# Editing an antibody Fv against a BrnT family toxin

The target was a BrnT family toxin from the Terrabacteria group: MPFVSLQFNLEALRKLAERGLAQDDVVSLFRAERVVWTTNPNPRADNSRLVIGPTPAGRMITVVVDRDSDDHGRWHVMTAWDATPAQIKLFRKAG

The starting Fv, numbered sequentially along each chain: VH: EVQLQESGPSLVKPSQTLSLTCSVTGDSITDFPGSWIRKFPGNKLEYMGYIEYNGDTHYHPSLKSRISITRDTSKNQHYLQLSSVTTEDTATYYCANGGSGYWGEGTLVTVSA VL: DIVLTQSPATLSVTPGDSVSLSCRASQSIERYLHWYQQKSHESPRLLIKYASILESGIPSRFSGSGSGTDFTLSINSVETEDFGMYFCQQIYDDPTTFGGGTKLEIK

Co-folded model of the target and the binder:
């Protein structure tokens, strides 16, 4: 989808900072040439997704996003971390 | 800042199960994977495996029959069990975050009769 | 398994020298390579992620380059605290593997 709106709460911002990630690193994934969207394997609502892709510097990250129930173009960033080897492989295989 | 600390026995007899605990502070283990790595005498490093934020595990194929990595998210700990140990399992054992940024101090485990 | 070959095995230098350490992969791993430092009696410390991204808190005299099969860690003007072991690790495919290491020692 060409455009999405991202929301960050205070807890998400704290987690990003602890992991050396700026808010713009996460935002950039949604403008990147390629990212991989996949279901969140945790037992949660259908509106949760993992987004795997590179920051502008080339760091591979995984972001958990939950879609807003009322505004389907809005996503809530829940957390992010450096992609695991399995997530990197998923990214490589999808392209 | 994330800190990891290994704990467990320093001496294990052959054929027993090696059990180690990684205690994590400064971040939640529910948000990133936990890894176990060991360093053999002679400075060879082996990535033993990791447990993902959702509990899925990935093990080195040579260890798959003997290794178990688990976690308790309420205690913010993850665990290594390595069964049927031999003297060749003597190594310094490290836990690390799966994103590769932080390692524990390491704990030497000697397997000896 | 993807084999990482580090060279030289030992590099003897004087503080102030600039050095390069090599890591060569048995197949292309794109840019999915990390570099670690391990000083005597310490745990490994991540220096460089994804071939070239400097980890937070690591001095700017460290840099990484390369892609595909050939990778280099560079230290501009070695300081006394830099002596120790250096390892590369590939995260391209399972099982993830480490190189055999390069020992950087005082001449």

All structures and outcomes here were computed, and none was checked by experiment.

## Across the VH and VL loops

The first variant combined VH Asp31Gln/Tyr50Trp/Gly99Asn with VL Glu30Ile. VH Asp31 had formed salt bridges with Lys15 and Arg19 (residues without a chain label are the target's), and VH Tyr50 had hydrogen-bonded to the Ala86 backbone. Predicted binding was greatly reduced. VH Gln31 only hydrogen-bonded to Lys15, and the Ala86 bond vanished. These losses probably outweighed a new bond from VH Asn99 to Asp82.

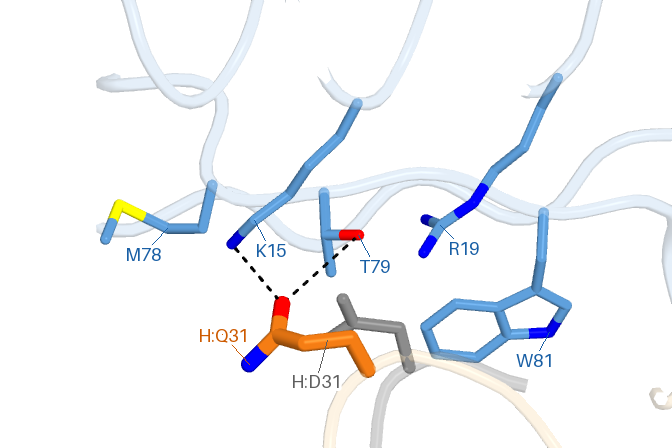
VH Asp31Gln, with the old side chain gray, the new one orange, and target residues including Lys15 and Arg19 blue. In every panel, a dashed line is a polar contact in that particular model; the text goes by what most predictions agree on, which may be fewer bonds.

Next came VH Glu52Leu with VL Glu30Pro/Tyr50His/Tyr92Pro. VH Glu52 had hydrogen-bonded to Thr84, VL Tyr50 to the Met60 backbone, and VL Tyr92 to Arg92. Computed binding fell steeply. The Fv could not be placed reliably; removing those bonding groups or distorting the loops with proline might have been responsible.

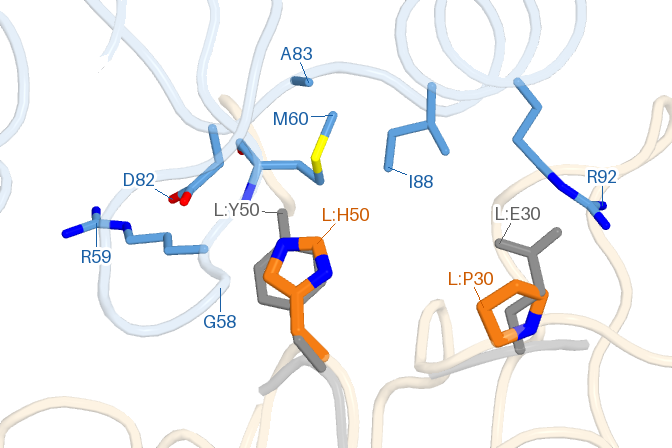
VL Tyr50His/Glu30Pro with target Arg59, Met60 and Arg92.

VH Tyr50Arg and VL Ile53Leu replaced a tyrosine lying against Thr84 and Pro85 and an isoleucine covering Ala57, Gly58 and Arg59. The modelled interface improved, and this variant became the parent for further edits. The leucine kept the same neighbours, while the arginine retained only Pro85, so the contacts did not explain the gain.

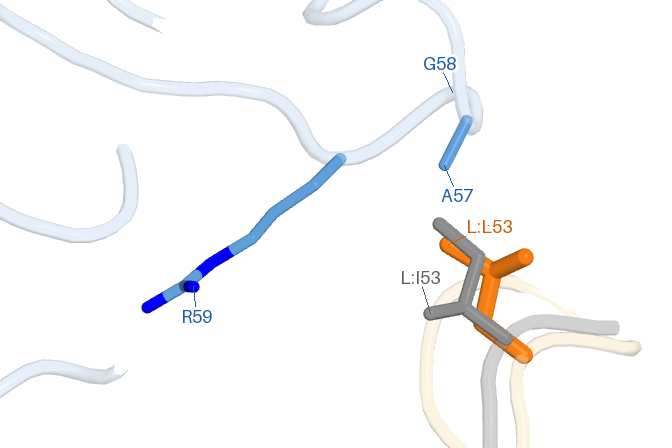
VL Ile53Leu beside target Ala57, Gly58 and Arg59.

## CDR-H1 and the helix bearing Arg19

In VH Asp27Thr/Ser28Gly/Thr30Glu/Gly98Ser, only the aspartate had previously made steady contact, pairing with Arg19 but sitting near the negative Glu18. Predicted binding improved, and all four edits were carried forward. VH Thr27 hydrogen-bonded to both Glu18 and Arg19, the backbones of VH Gly28 and VH Asp31 engaged Arg19, and VH Asp31 also reached Thr79 and Trp81. Less repulsion and a more flexible backbone may have let the loop settle against the helix.

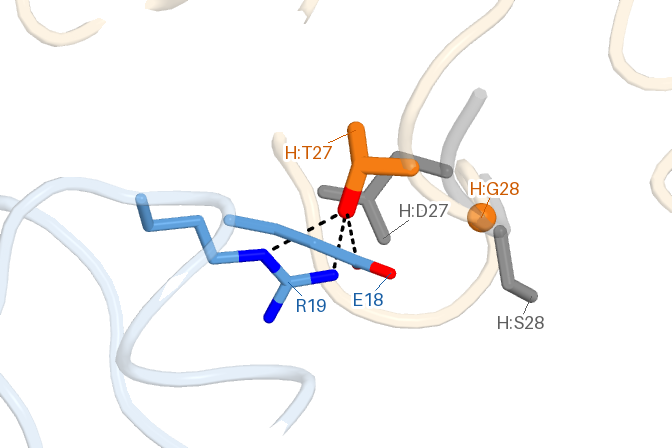
VH Asp27Thr/Ser28Gly with target Glu18 and Arg19.

## Around Gly58 and Pro85

VH Arg50Lys with VL Arg31Asp changed two arginines, the first touching Pro85 and the second hydrogen-bonded to the Gly58 backbone. The variant was far inferior by the score. No trustworthy complex emerged, although aspartate would presumably be unable to replace arginine as a hydrogen-bond donor.

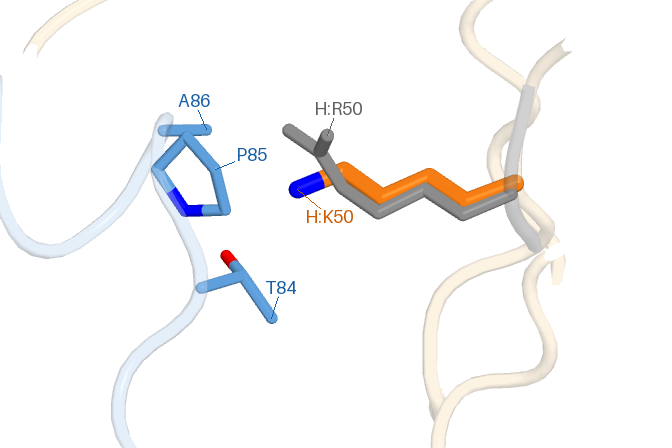
VH Arg50Lys, overlaid on the parent's pose, near target Thr84, Pro85 and Ala86.

VL Arg31His altered the same Gly58 partner, alongside VH Ser98Thr at a position without steady contact. Computed binding went down. VH Thr98 reached Pro85, but VL Ile91 lost it, and the histidine let go of Gly58, perhaps because it lacked arginine's reach.

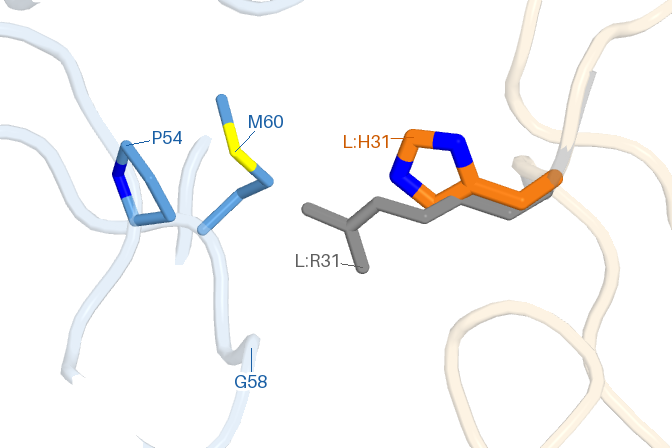
VL Arg31His with target Pro54, Gly58 and Met60.

## CDR-L3 and the polar contacts of VH

VH Thr27Ser/Glu52Ser/Tyr102Arg came with VL Tyr92Phe. In the parent, VH Thr27 bonded to Glu18 and Arg19, VH Glu52 to Thr84 and Gln87, and VL Tyr92 to Arg92. The modelled interface deteriorated badly. VH Ser27 held only Glu18, VH Ser52 and VH Arg102 made no lasting contact, and VL Phe92 stayed against Arg92 without the hydroxyl's bond. The accumulated loss of hydrogen bonds was the likely cause.

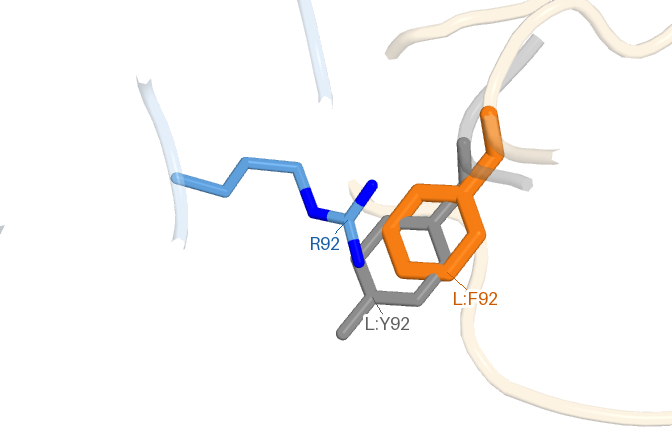
VL Tyr92Phe next to target Arg92.

VH Asp31Gln with VL Asp93Trp replaced two salt-bridging residues, the former paired with Lys15 and Arg19 and the latter with Lys89. Predicted binding dropped sharply. There was no dependable pose to inspect, but removing acids from two basic patches was a plausible explanation.

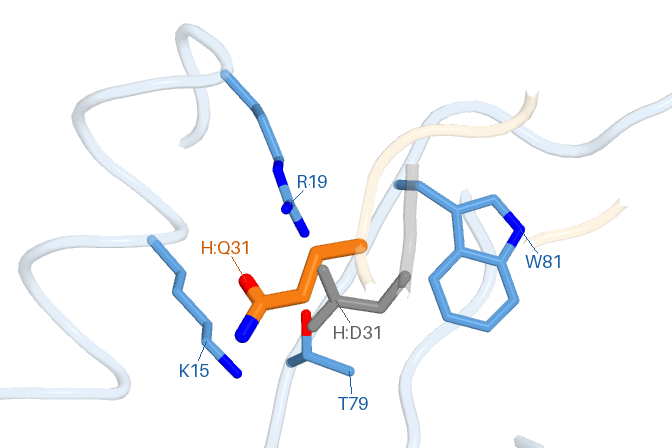
VH Asp31Gln, overlaid on the parent's pose, with target Lys15, Arg19, Thr79 and Trp81.

## Around Trp81 and the Asn40–Arg44 loop

VH Glu30Arg/Asp31Ser/Tyr53Asn was combined with VL Leu53Ile. VH Glu30 had grazed Lys15, VH Asp31 had held its salt bridges, and VH Tyr53 had contacted Asn40, Pro41, Leu50 and Trp81. By the score, this was much inferior to the parent. The serine formed no salt bridges, the asparagine kept only Trp81, and the arginine lay near Arg44. Lost attraction, thinner packing and repulsion may all have contributed.

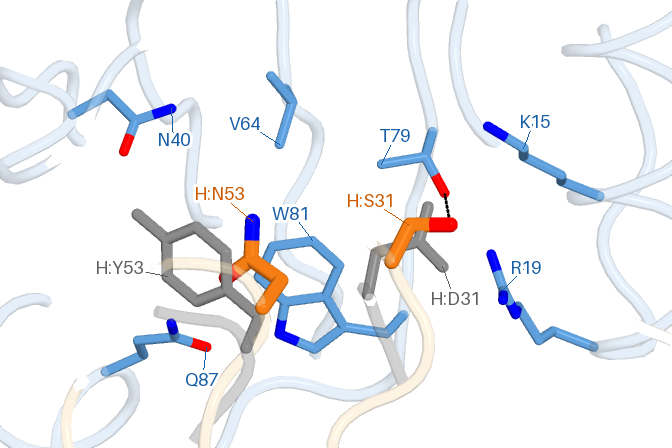
VH Tyr53Asn/Asp31Ser with target Lys15, Arg19, Asn40 and Trp81.

VH Asn54Asp/Ser100Gly changed an asparagine resting on Asn42 and a serine with no regular partner. Computed binding went up, making this the new parent. VH Asp54 lay against Pro41, VH Tyr53 shifted toward Asn42 and Val64, and VH Glu30 gained a salt bridge with Arg44, although VL Lys49 lost its own with Asp82. The benefit may have come indirectly, through a better fit to this target loop.

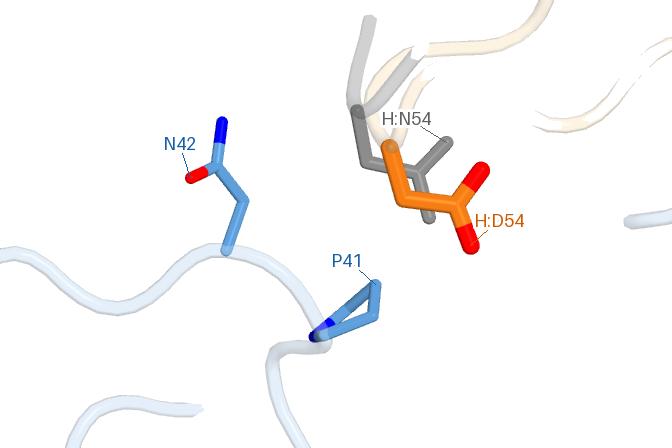
VH Asn54Asp beside target Pro41 and Asn42.

VH Asp31Glu/Phe32Ser/Tyr53Val/Gly99Ser altered the salt-bridging aspartate, a phenylalanine against Arg19, the tyrosine spanning Asn42, Val64 and Trp81, and a glycine near Asp82. Predicted binding was reduced. The glutamate preserved the salt bridges, but VH Thr27, VH Gly28 and VH Ser32 all lost Arg19, and the valine reached only Trp81. Keeping the charge was apparently insufficient when the surrounding fit changed.

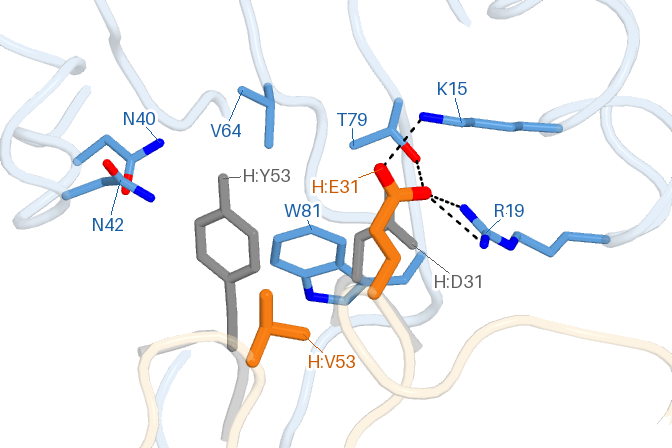
VH Asp31Glu/Tyr53Val with target Lys15, Arg19, Asn42 and Trp81.

## The Arg19, Arg59 and Arg92 patches

VH Phe32Leu with VL Lys49Ser replaced the ring against Arg19 and a framework lysine close to the like-charged Arg59. Predicted binding was essentially unchanged, and the parent was retained. Leucine still leaned on Arg19, suggesting that an aromatic ring was unnecessary. Serine removed the like-charge pairing but added no contact.

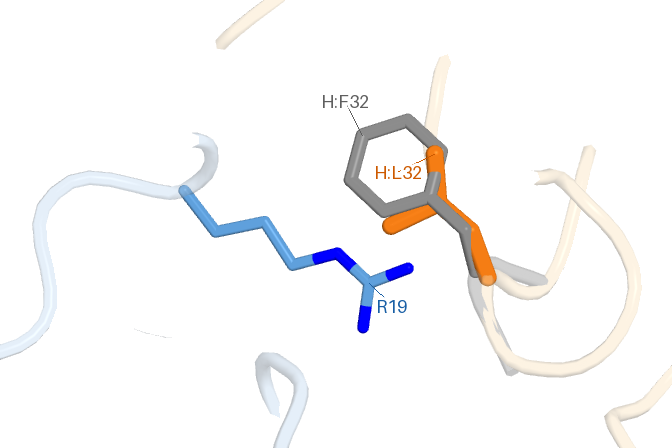
VH Phe32Leu beside target Arg19.

VH Thr27Asp/Gly28Ser/Glu30Thr/Ser98Asp restored the starting CDR-H1 at positions that had bonded to Glu18, Arg19, Asn42 and Arg44, and put an acid near Thr84 and Pro85. The modelled interface deteriorated. VH Asp27 regained its Arg19 salt bridge, but the bonds from VH positions 28 and 30 disappeared, and VH Asp31 lost its Thr79 bond and Trp81 contact. That implicated the loop reversal, though VH Asp98 could also have mattered.

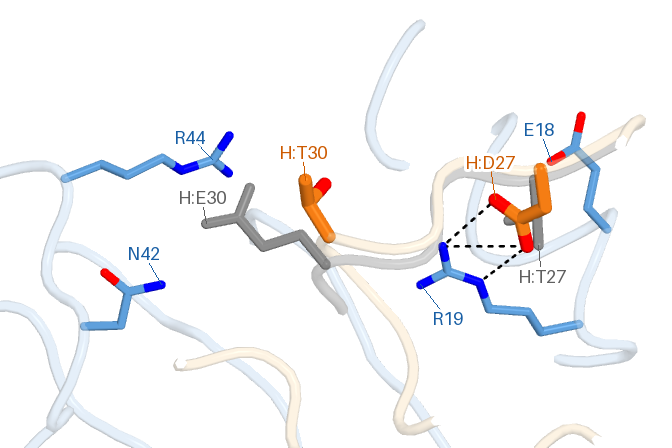
VH Thr27Asp/Glu30Thr with target Glu18, Arg19, Asn42 and Arg44.

VH Tyr102Ala with VL Lys49Trp changed a tyrosine bonded to the Glu18 backbone and the lysine near Arg59. Computed binding declined. The tryptophan settled against Arg59 and Asp82, but VL Leu53 lost Arg59, the alanine made no contact, and VH Glu30 parted from Arg44. The added packing seemingly did not cover those losses.

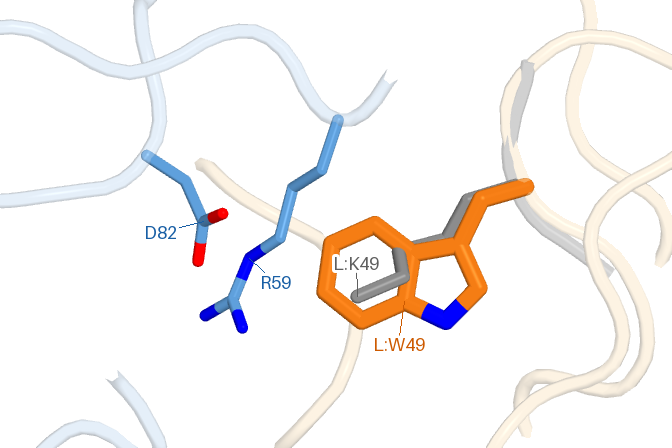
VL Lys49Trp with target Arg59 and Asp82.

VH Asp31His with VL Tyr92Gln replaced the acidic partner of Lys15 and Arg19 and the tyrosine holding Arg92. Predicted binding was severely reduced. The Fv adopted a different pose, with the histidine at Pro41 and the glutamine at Leu10 and Glu11, suggesting that one or both old residues had helped set its orientation.

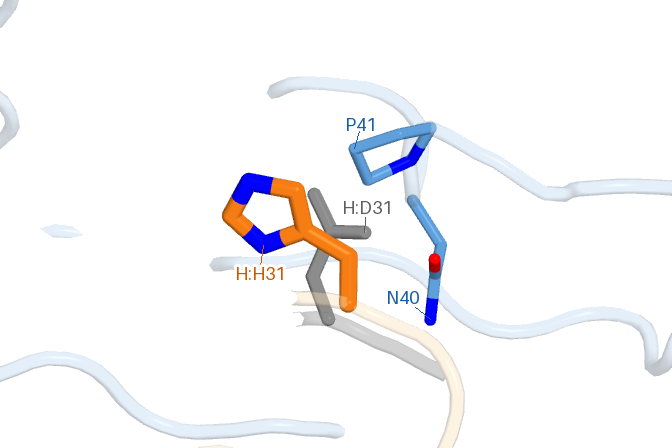
VH Asp31His near target Asn40 and Pro41, with the parent overlaid on the variant's pose.

## The whole interface

The best design carried VH Asp27Thr/Ser28Gly/Thr30Glu/Tyr50Arg/Asn54Asp/Gly98Ser/Ser100Gly and VL Ile53Leu. It was far superior to the start by the score, and its interface was predicted with confidence.

Its sequence: VH: EVQLQESGPSLVKPSQTLSLTCSVTGTGIEDFPGSWIRKFPGNKLEYMGRIEYDGDTHYHPSLKSRISITRDTSKNQHYLQLSSVTTEDTATYYCANSGGGYWGEGTLVTVSA VL: DIVLTQSPATLSVTPGDSVSLSCRASQSIERYLHWYQQKSHESPRLLIKYASLLESGIPSRFSGSGSGTDFTLSINSVETEDFGMYFCQQIYDDPTTFGGGTKLEIK

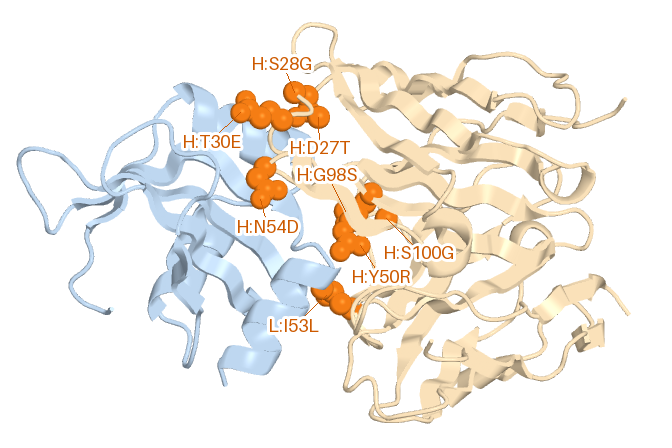
The final complex, with the target pale blue, the binder pale orange, and side chains that differ from the start as orange spheres.

Because no edit was tested alone, these preferences remain inferences. The predictions favored acids facing the target's basic residues: VH Asp31 at Lys15 and Arg19, VH Glu30 at Arg44, and VL Asp93 at Lys89. Beside Glu18 they preferred a neutral hydrogen-bonding side chain, VH Thr27, followed by glycine.

They also favored tyrosines that both packed and hydrogen-bonded: VH Tyr53 between Asn42 and Trp81, VL Tyr50 at Met60, and VL Tyr92 at Arg92. Long polar side chains completed the interface, with VH Glu52 reaching Thr84, VL Arg31 reaching Gly58, and VH Tyr102 reaching Glu18. VH position 32 appeared to accept either phenylalanine or leucine.

The predictions argued against replacing VH Asp31, shrinking those tyrosines, shortening the hydrogen-bonding side chains, or placing positive charge beside Arg44.